Scientist: The target is an HxlR family transcriptional regulator: MSKLKKDYVYPLDLGLDLIGGKWKLRILYHLTSGTKRFSELRKLLEGITEATLTVQLRELEGAHLIERKIYPEVPLKVEYSLSEYGMELKSVLADLCKWSKKYARENEINIH

The starting design is a 65-residue minibinder: DDDDIFDEAFAYVMQELAPELDEFLESGDGMDYEDFMKRFSKEFDEEMKEYKKELKKIKKKKKKK

Predicted starting complex, target first:
Amino acid sequence: MSKLKKDYVYPLDLGLDLIGGKWKLRILYHLTSGTKRFSELRKLLEGITEATLTVQLRELEGAHLIERKIYPEVPLKVEYSLSEYGMELKSVLADLCKWSKKYARENEINIH
Amino acid sequence: DDDDIFDEAFAYVMQELAPELDEFLESGDGMDYEDFMKRFSKEFDEEMKEYKKELKKIKKKKKKK
């Protein structure tokens, strides 16, 4: 569960608590294309450890930005998807990517 | 196939370790984030290894004729 404060002075600090860090925006981005299994997210996030991904996902779930679905079948299956709040972030993510691409062009940074 | 074993192991390990993870995330319990991550990562990796090993044994037995 995420440790959100009851009071913030700056809205950006809430944003950082919700989606800040190296991995959370990337996780959310990949979930915009649909529901993913843990193994799929791990492969898409090259360099992340399994334990780190687990904690990141739990924090995002605690912040109500993603949903975890457990299918009580054999084998047991767990999937992740954007919540309603997470879906609202799609446009924010798109704008951030657009701005980053502009910055990269203007500063001779390669995005592959 | 290997992804199925990995995901199944994750499901079991997450259920086992979720109380510890939730306790840290809710209260902080005074432990530094880096220290928690070192301990949690060790436990998580050990449990994943054991569950994957067990699941591979089960899959191997199902393939024998």

How does it sit?

Colleague: Both binder helices meet the target. In the first, Asp3, Asp4 and Asp7 engage the target's Arg37, Ser39 and Lys43, while Phe6 and Phe10 rest against its Phe38. The second lays Met37, Phe40 and Phe44 along the target helix carrying Ala51, Thr54 and Val55. All structures and outcomes here are computed, with binding changes reflecting how a predictive model rates each variant's interface.

Scientist: The first candidate is E26D. The binder's Glu26 touches the target's Met1. What happens?

Colleague: Predicted affinity is essentially unchanged. The shorter Asp has no steady contact, so touching Met1 probably matters little. The starting design remains the reference.

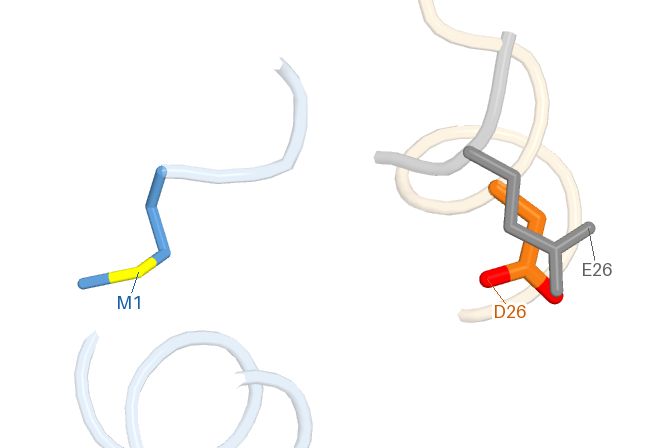
E26D beside the target's Met1, with the old side chain gray, the new one orange and target residues blue. Each close-up shows one of several predicted models, with close polar atoms joined by dashes; some don't hold up in repeat predictions, and the text doesn't count them.

Scientist: What about A11E with F24Y? Ala11 rests on the target's Leu76, and Phe24 grazes its Lys3.

Colleague: The pair underperforms in silico and is dropped. Glu11 forms a salt bridge with the target's Arg68 and meets Ile70, Leu76 and Val78, while Tyr24 holds no contact. The binder's Phe10 loses Val78. A charge among hydrophobic residues may be costly, but this candidate can't separate the edits.

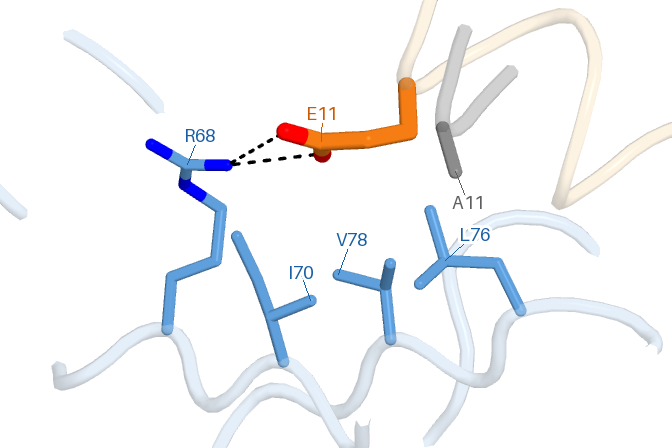
A11E with the target's Arg68, Ile70, Leu76 and Val78.

Scientist: And E8A with A11G? Glu8 lies against the target's Pro75, and Ala11 against its Leu76.

Colleague: Predicted affinity rises, making this the reference. Ala8 keeps Pro75, and Gly11 only brushes Leu76 and Val78. Smaller residues may let the helix settle closer, though neither edit can take the credit alone.

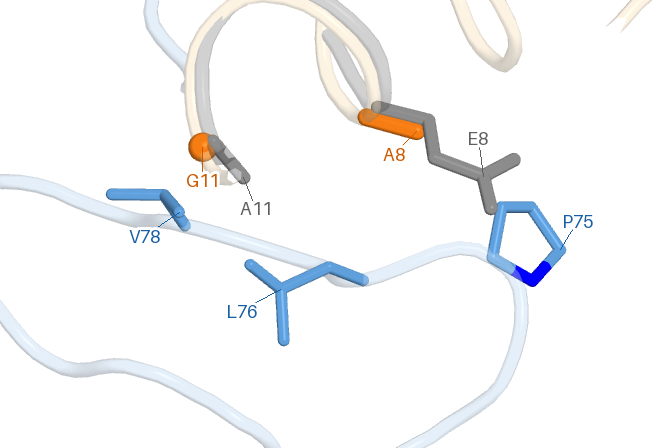
E8A and A11G with the target's Pro75, Leu76 and Val78.

Scientist: Gly28, in the binder's loop, just reaches the target's Lys3. How does G28S do?

Colleague: It ranks about level, so Gly stays. Ser28 also grazes Lys3. The binder's Gln15 gains the target's Ile70, while Phe10 loses Val78 and Met14 loses Thr54, changes that may offset each other.

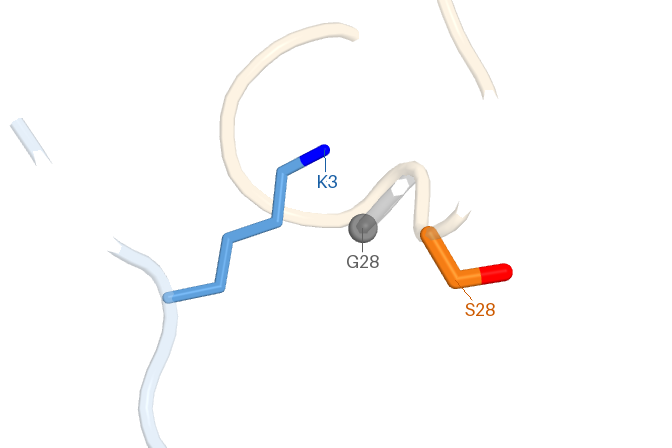
G28S near the target's Lys3.

Scientist: What does M14D do? Met14 leans on the target's Thr54 and Arg58.

Colleague: It is expected to hurt, so Met stays. Asp14 forms salt bridges with the target's Arg58 and Arg68, but gives up the Thr54 contact, and the binder's Asp3 slips off Ser39. Charge pairing apparently can't replace methionine's nonpolar packing.

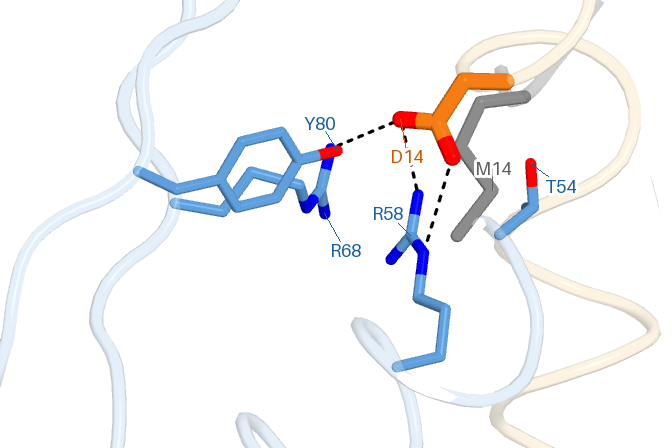
M14D with the target's Thr54, Arg58, Arg68 and Tyr80.

Scientist: Take D7Q with S41Y. Asp7 forms a salt bridge with the target's Arg37 and hydrogen bonds to Ser39, including its backbone. Ser41 skims the target's Ala51.

Colleague: Predicted affinity falls sharply, and both are discarded. The model can't place the binder reliably. Gln lacks the charge for that salt bridge, and Tyr may crowd Ala51, so either could be responsible.

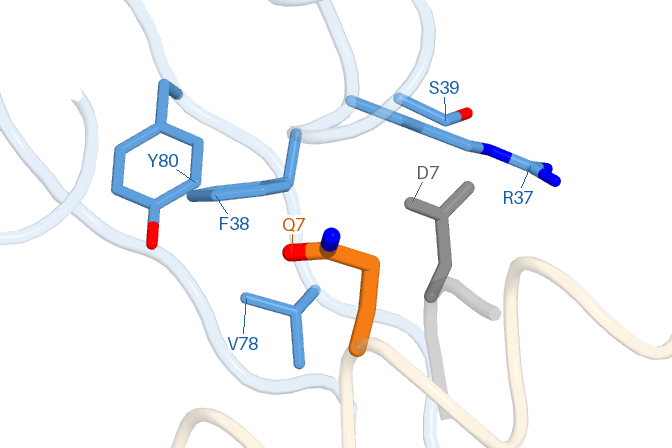
D7Q with the target's Arg37, Phe38, Ser39, Val78 and Tyr80.

Scientist: Phe44 covers the target's Glu50, Ala51 and Thr54. How does F44D fare?

Colleague: It ranks far lower, with no dependable binding geometry, so Phe stays. Asp removes a broad nonpolar surface and would put a negative charge near Glu50, and both could contribute.

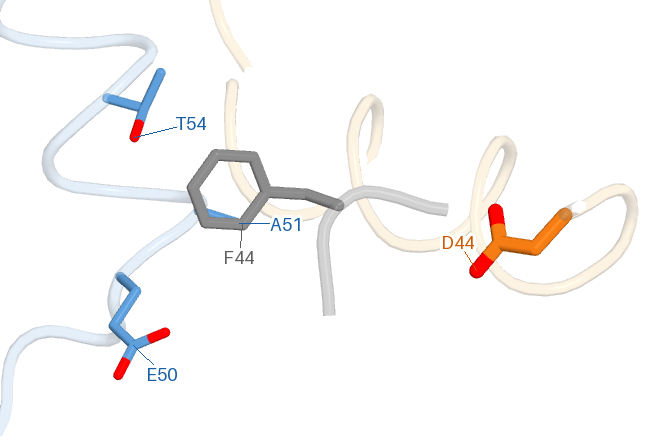
F44D laid onto the reference's pose, with the target's Glu50, Ala51 and Thr54.

Scientist: What about F40N with S41E? Phe40 sits on the target's Thr54 and Val55, and Ser41 lightly meets its Ala51.

Colleague: The candidate underperforms badly in silico and is set aside. Its placement is too uncertain to read contacts. Losing an aromatic ring over Val55 is a plausible cause, but so is bringing a charge beside Ala51.

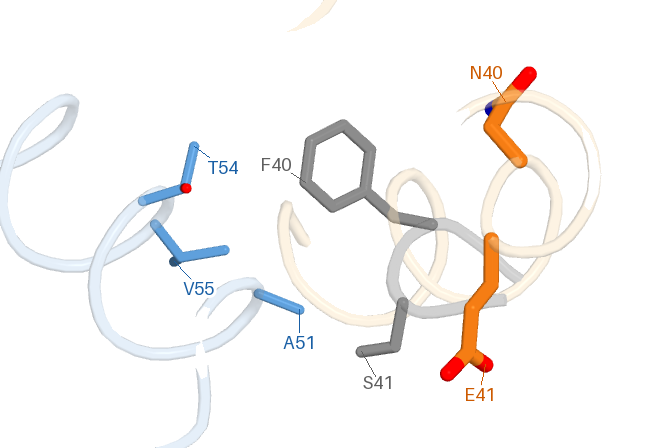
F40N and S41E with the target's Ala51, Thr54 and Val55.

Scientist: And K62Q? Lys62 hardly reaches the target's Val74.

Colleague: Predicted affinity holds steady, and the reference stands. Gln62 has no lasting contact, which suggests this end of the binder contributes little.

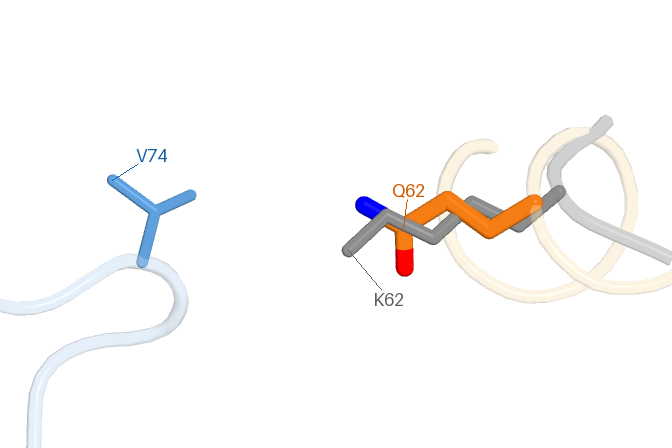
K62Q near the target's Val74.

Scientist: Leu21 nestles against the target's Val55 and Arg58. What comes of L21Y?

Colleague: Predicted affinity decreases steeply, so Leu stays. No trustworthy arrangement emerges. A rigid aromatic ring may be too bulky for the space that leucine fills.

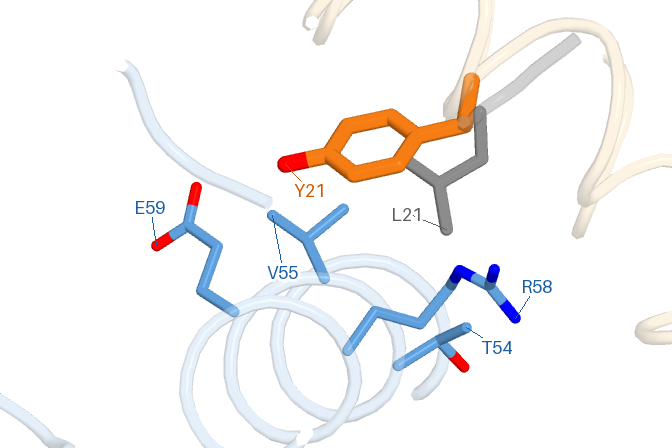
L21Y with the target's Thr54, Val55, Arg58 and Glu59.

Scientist: How about F6L? Phe6 contacts the target's Phe38, Ser39, Arg42 and Glu50.

Colleague: It outperforms the reference in silico and replaces it. Leu6 touches the same residues, and the binder's Asp45 no longer sits near the like-charged Glu50. A smaller hydrophobe may fit more comfortably and ease that repulsion.

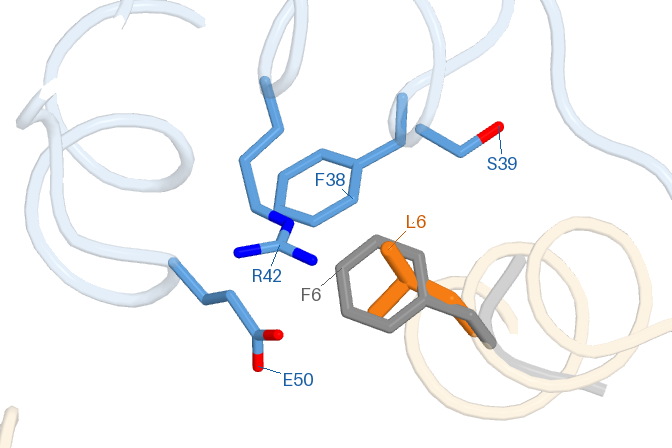
F6L with the target's Phe38, Ser39, Arg42 and Glu50.

Scientist: What does F24Y do alone? In this reference, Phe24 has no consistent target contact.

Colleague: It ranks higher and is carried forward. Tyr24 lies against the target's Lys3, the binder's Gly28 and Met31 gain backbone hydrogen bonds to that residue, and Met37 picks up Ala51. The more polar ring may help organize the loop around the target's N-terminal tail. This also points to A11E as the earlier pair's problem, although the background differs.

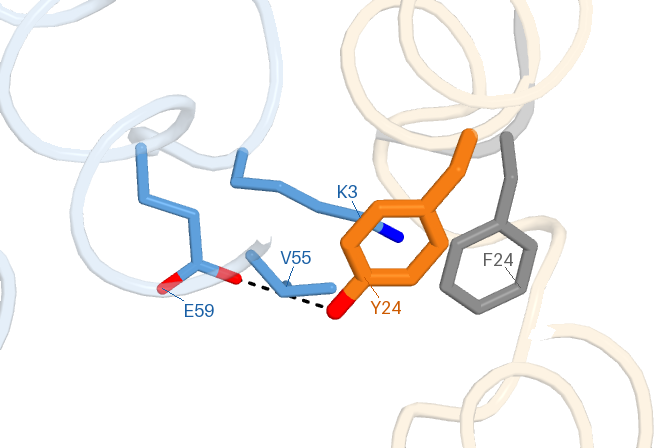
F24Y with the target's Lys3, Val55 and Glu59.

Scientist: Gly28 now makes that backbone hydrogen bond to Lys3. What about G28D?

Colleague: Predicted affinity decreases, so Gly is kept. Asp28 holds no contact, and the binder's Met31 and Met37 lose Lys3 and Ala51, respectively. Its Ser27 gains a backbone bond to Lys3 and Leu21 regains Val55, evidently without compensating. Since Ser was tolerated before these loop bonds formed, either Asp itself or any side chain in this new arrangement may disturb the loop.

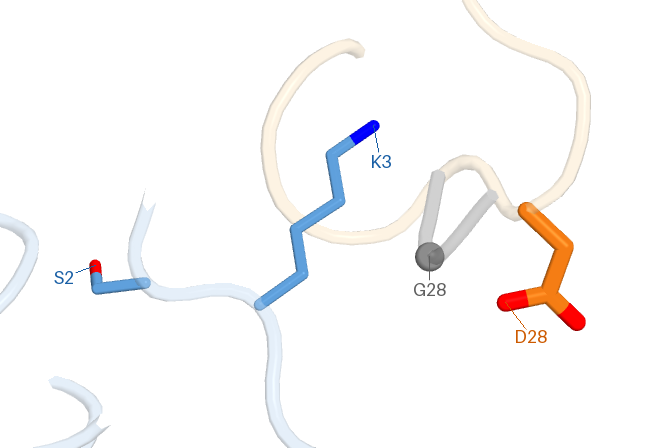
G28D with the target's Ser2 and Lys3.

Scientist: Consider F10I with G11F. Phe10 touches the target's Phe38, Thr54, Val78 and Tyr80, while Gly11 skims its Leu76 and Val78.

Colleague: Together they are expected to hurt, and neither is kept. Ile10 retains only Phe38, while Phe11 reaches Ile70, Leu76 and Val78. The binder's Asp7 loses packing against Ser39, Tyr12 its hydrogen bond to Leu76's backbone, and Phe40 its Thr54 contact. Moving the bulk along the helix may unseat it, though the edits' shares are unknown.

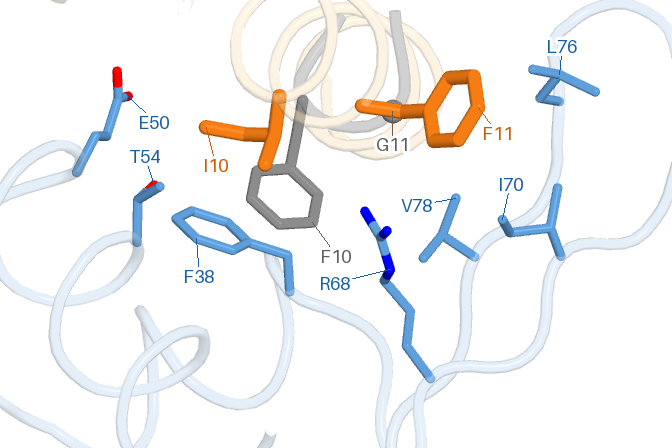
F10I and G11F with the target's Phe38, Glu50, Thr54, Arg68, Ile70, Leu76 and Val78.

Scientist: And E54K? The binder's Glu54 has no regular partner on the target.

Colleague: It ranks much the same, leaving the reference as it is. Lys54 finds no partner either, so the charge reversal is probably too distant to matter.

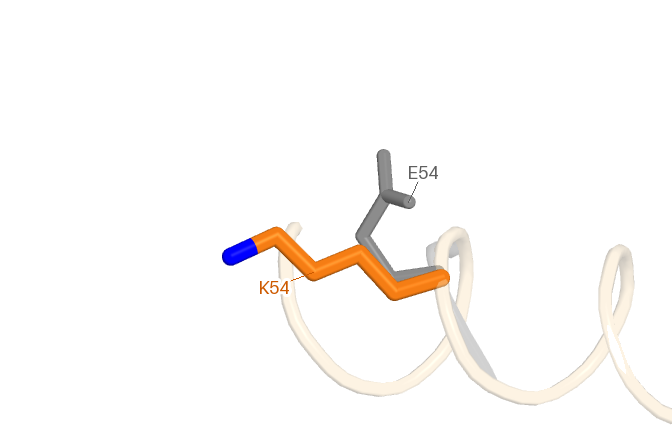
E54K, with no target residue close enough to draw.

Scientist: What about F44K? Phe44 still covers the target's Glu50, Ala51 and Thr54.

Colleague: Predicted affinity falls a long way, and Phe stays. The model finds no convincing placement, although Lys could in principle pair with Glu50. With both charges faring so poorly, losing the ring's nonpolar packing is the likelier shared cause.

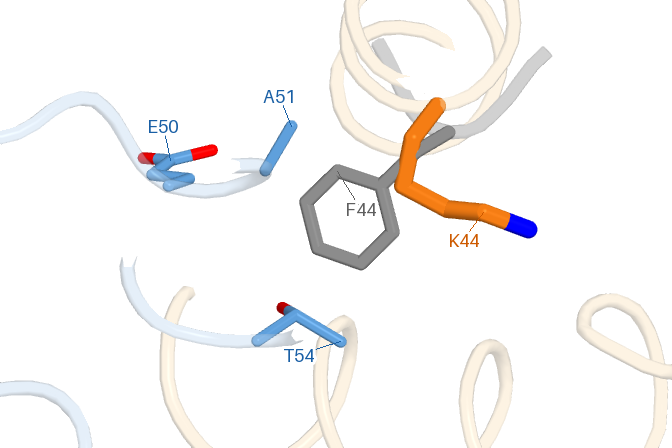
F44K with the target's Glu50, Ala51 and Thr54.

Scientist: And L21W? Leu21 currently rests on the target's Arg58.

Colleague: It underperforms by a wide margin in silico and is dropped. Trp21 reaches Val55, Arg58 and Glu59, and the binder's Tyr33 gains the target's Ser2. But Leu25 loses Glu59, Met31 loses Lys3 and Met37 loses Ala51. As with Tyr, excess bulk is the likely problem, here apparently displacing neighboring contacts.

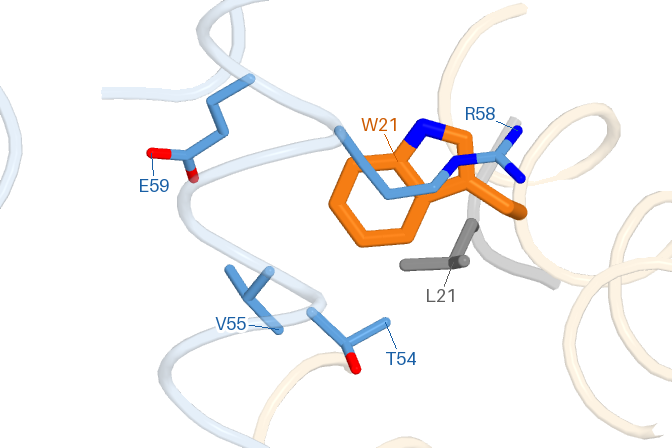
L21W with the target's Thr54, Val55, Arg58 and Glu59.

Scientist: Which design comes out best?

Colleague: The one carrying F6L, E8A, A11G and F24Y, which ranks far higher than the start and has a confidently predicted interface: DDDDILDAAFGYVMQELAPELDEYLESGDGMDYEDFMKRFSKEFDEEMKEYKKELKKIKKKKKKK

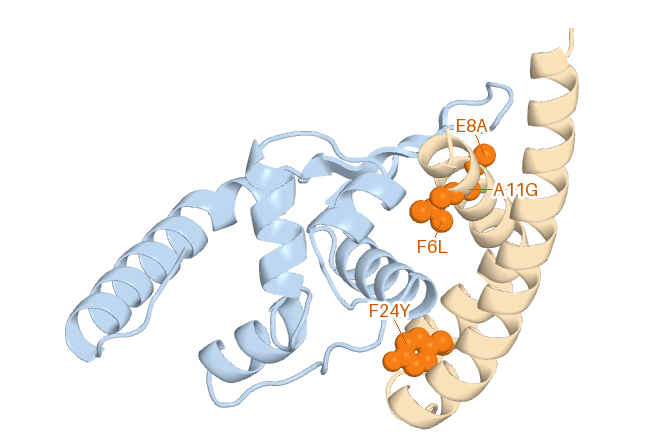
The final complex, with the target pale blue, the binder pale orange and side chains that differ from the start as orange spheres.

Scientist: So what does this target want from a binder?

Colleague: The predictions favor a nonpolar core with polar edges. Keep aromatic rings at the binder's Phe10, Phe40 and Phe44, covering the target's Phe38, Ala51, Thr54 and Val55, with the clearest evidence for Phe44. Leucine suits binder positions 6 and 21, methionine suits 14, and small residues work together at 8 and 11. At the edges, retain Asp7 and its acidic neighbors facing the target's Arg37, Ser39 and Lys43, and pair Tyr24 with the Gly28 loop beside its Lys3. Avoid charges at binder positions 14 and 44 like those tried, Asp at 28, large aromatics at 21 and probably bulk at 11. New salt bridges or extra contacts aren't predicted to help when they displace the packing already there.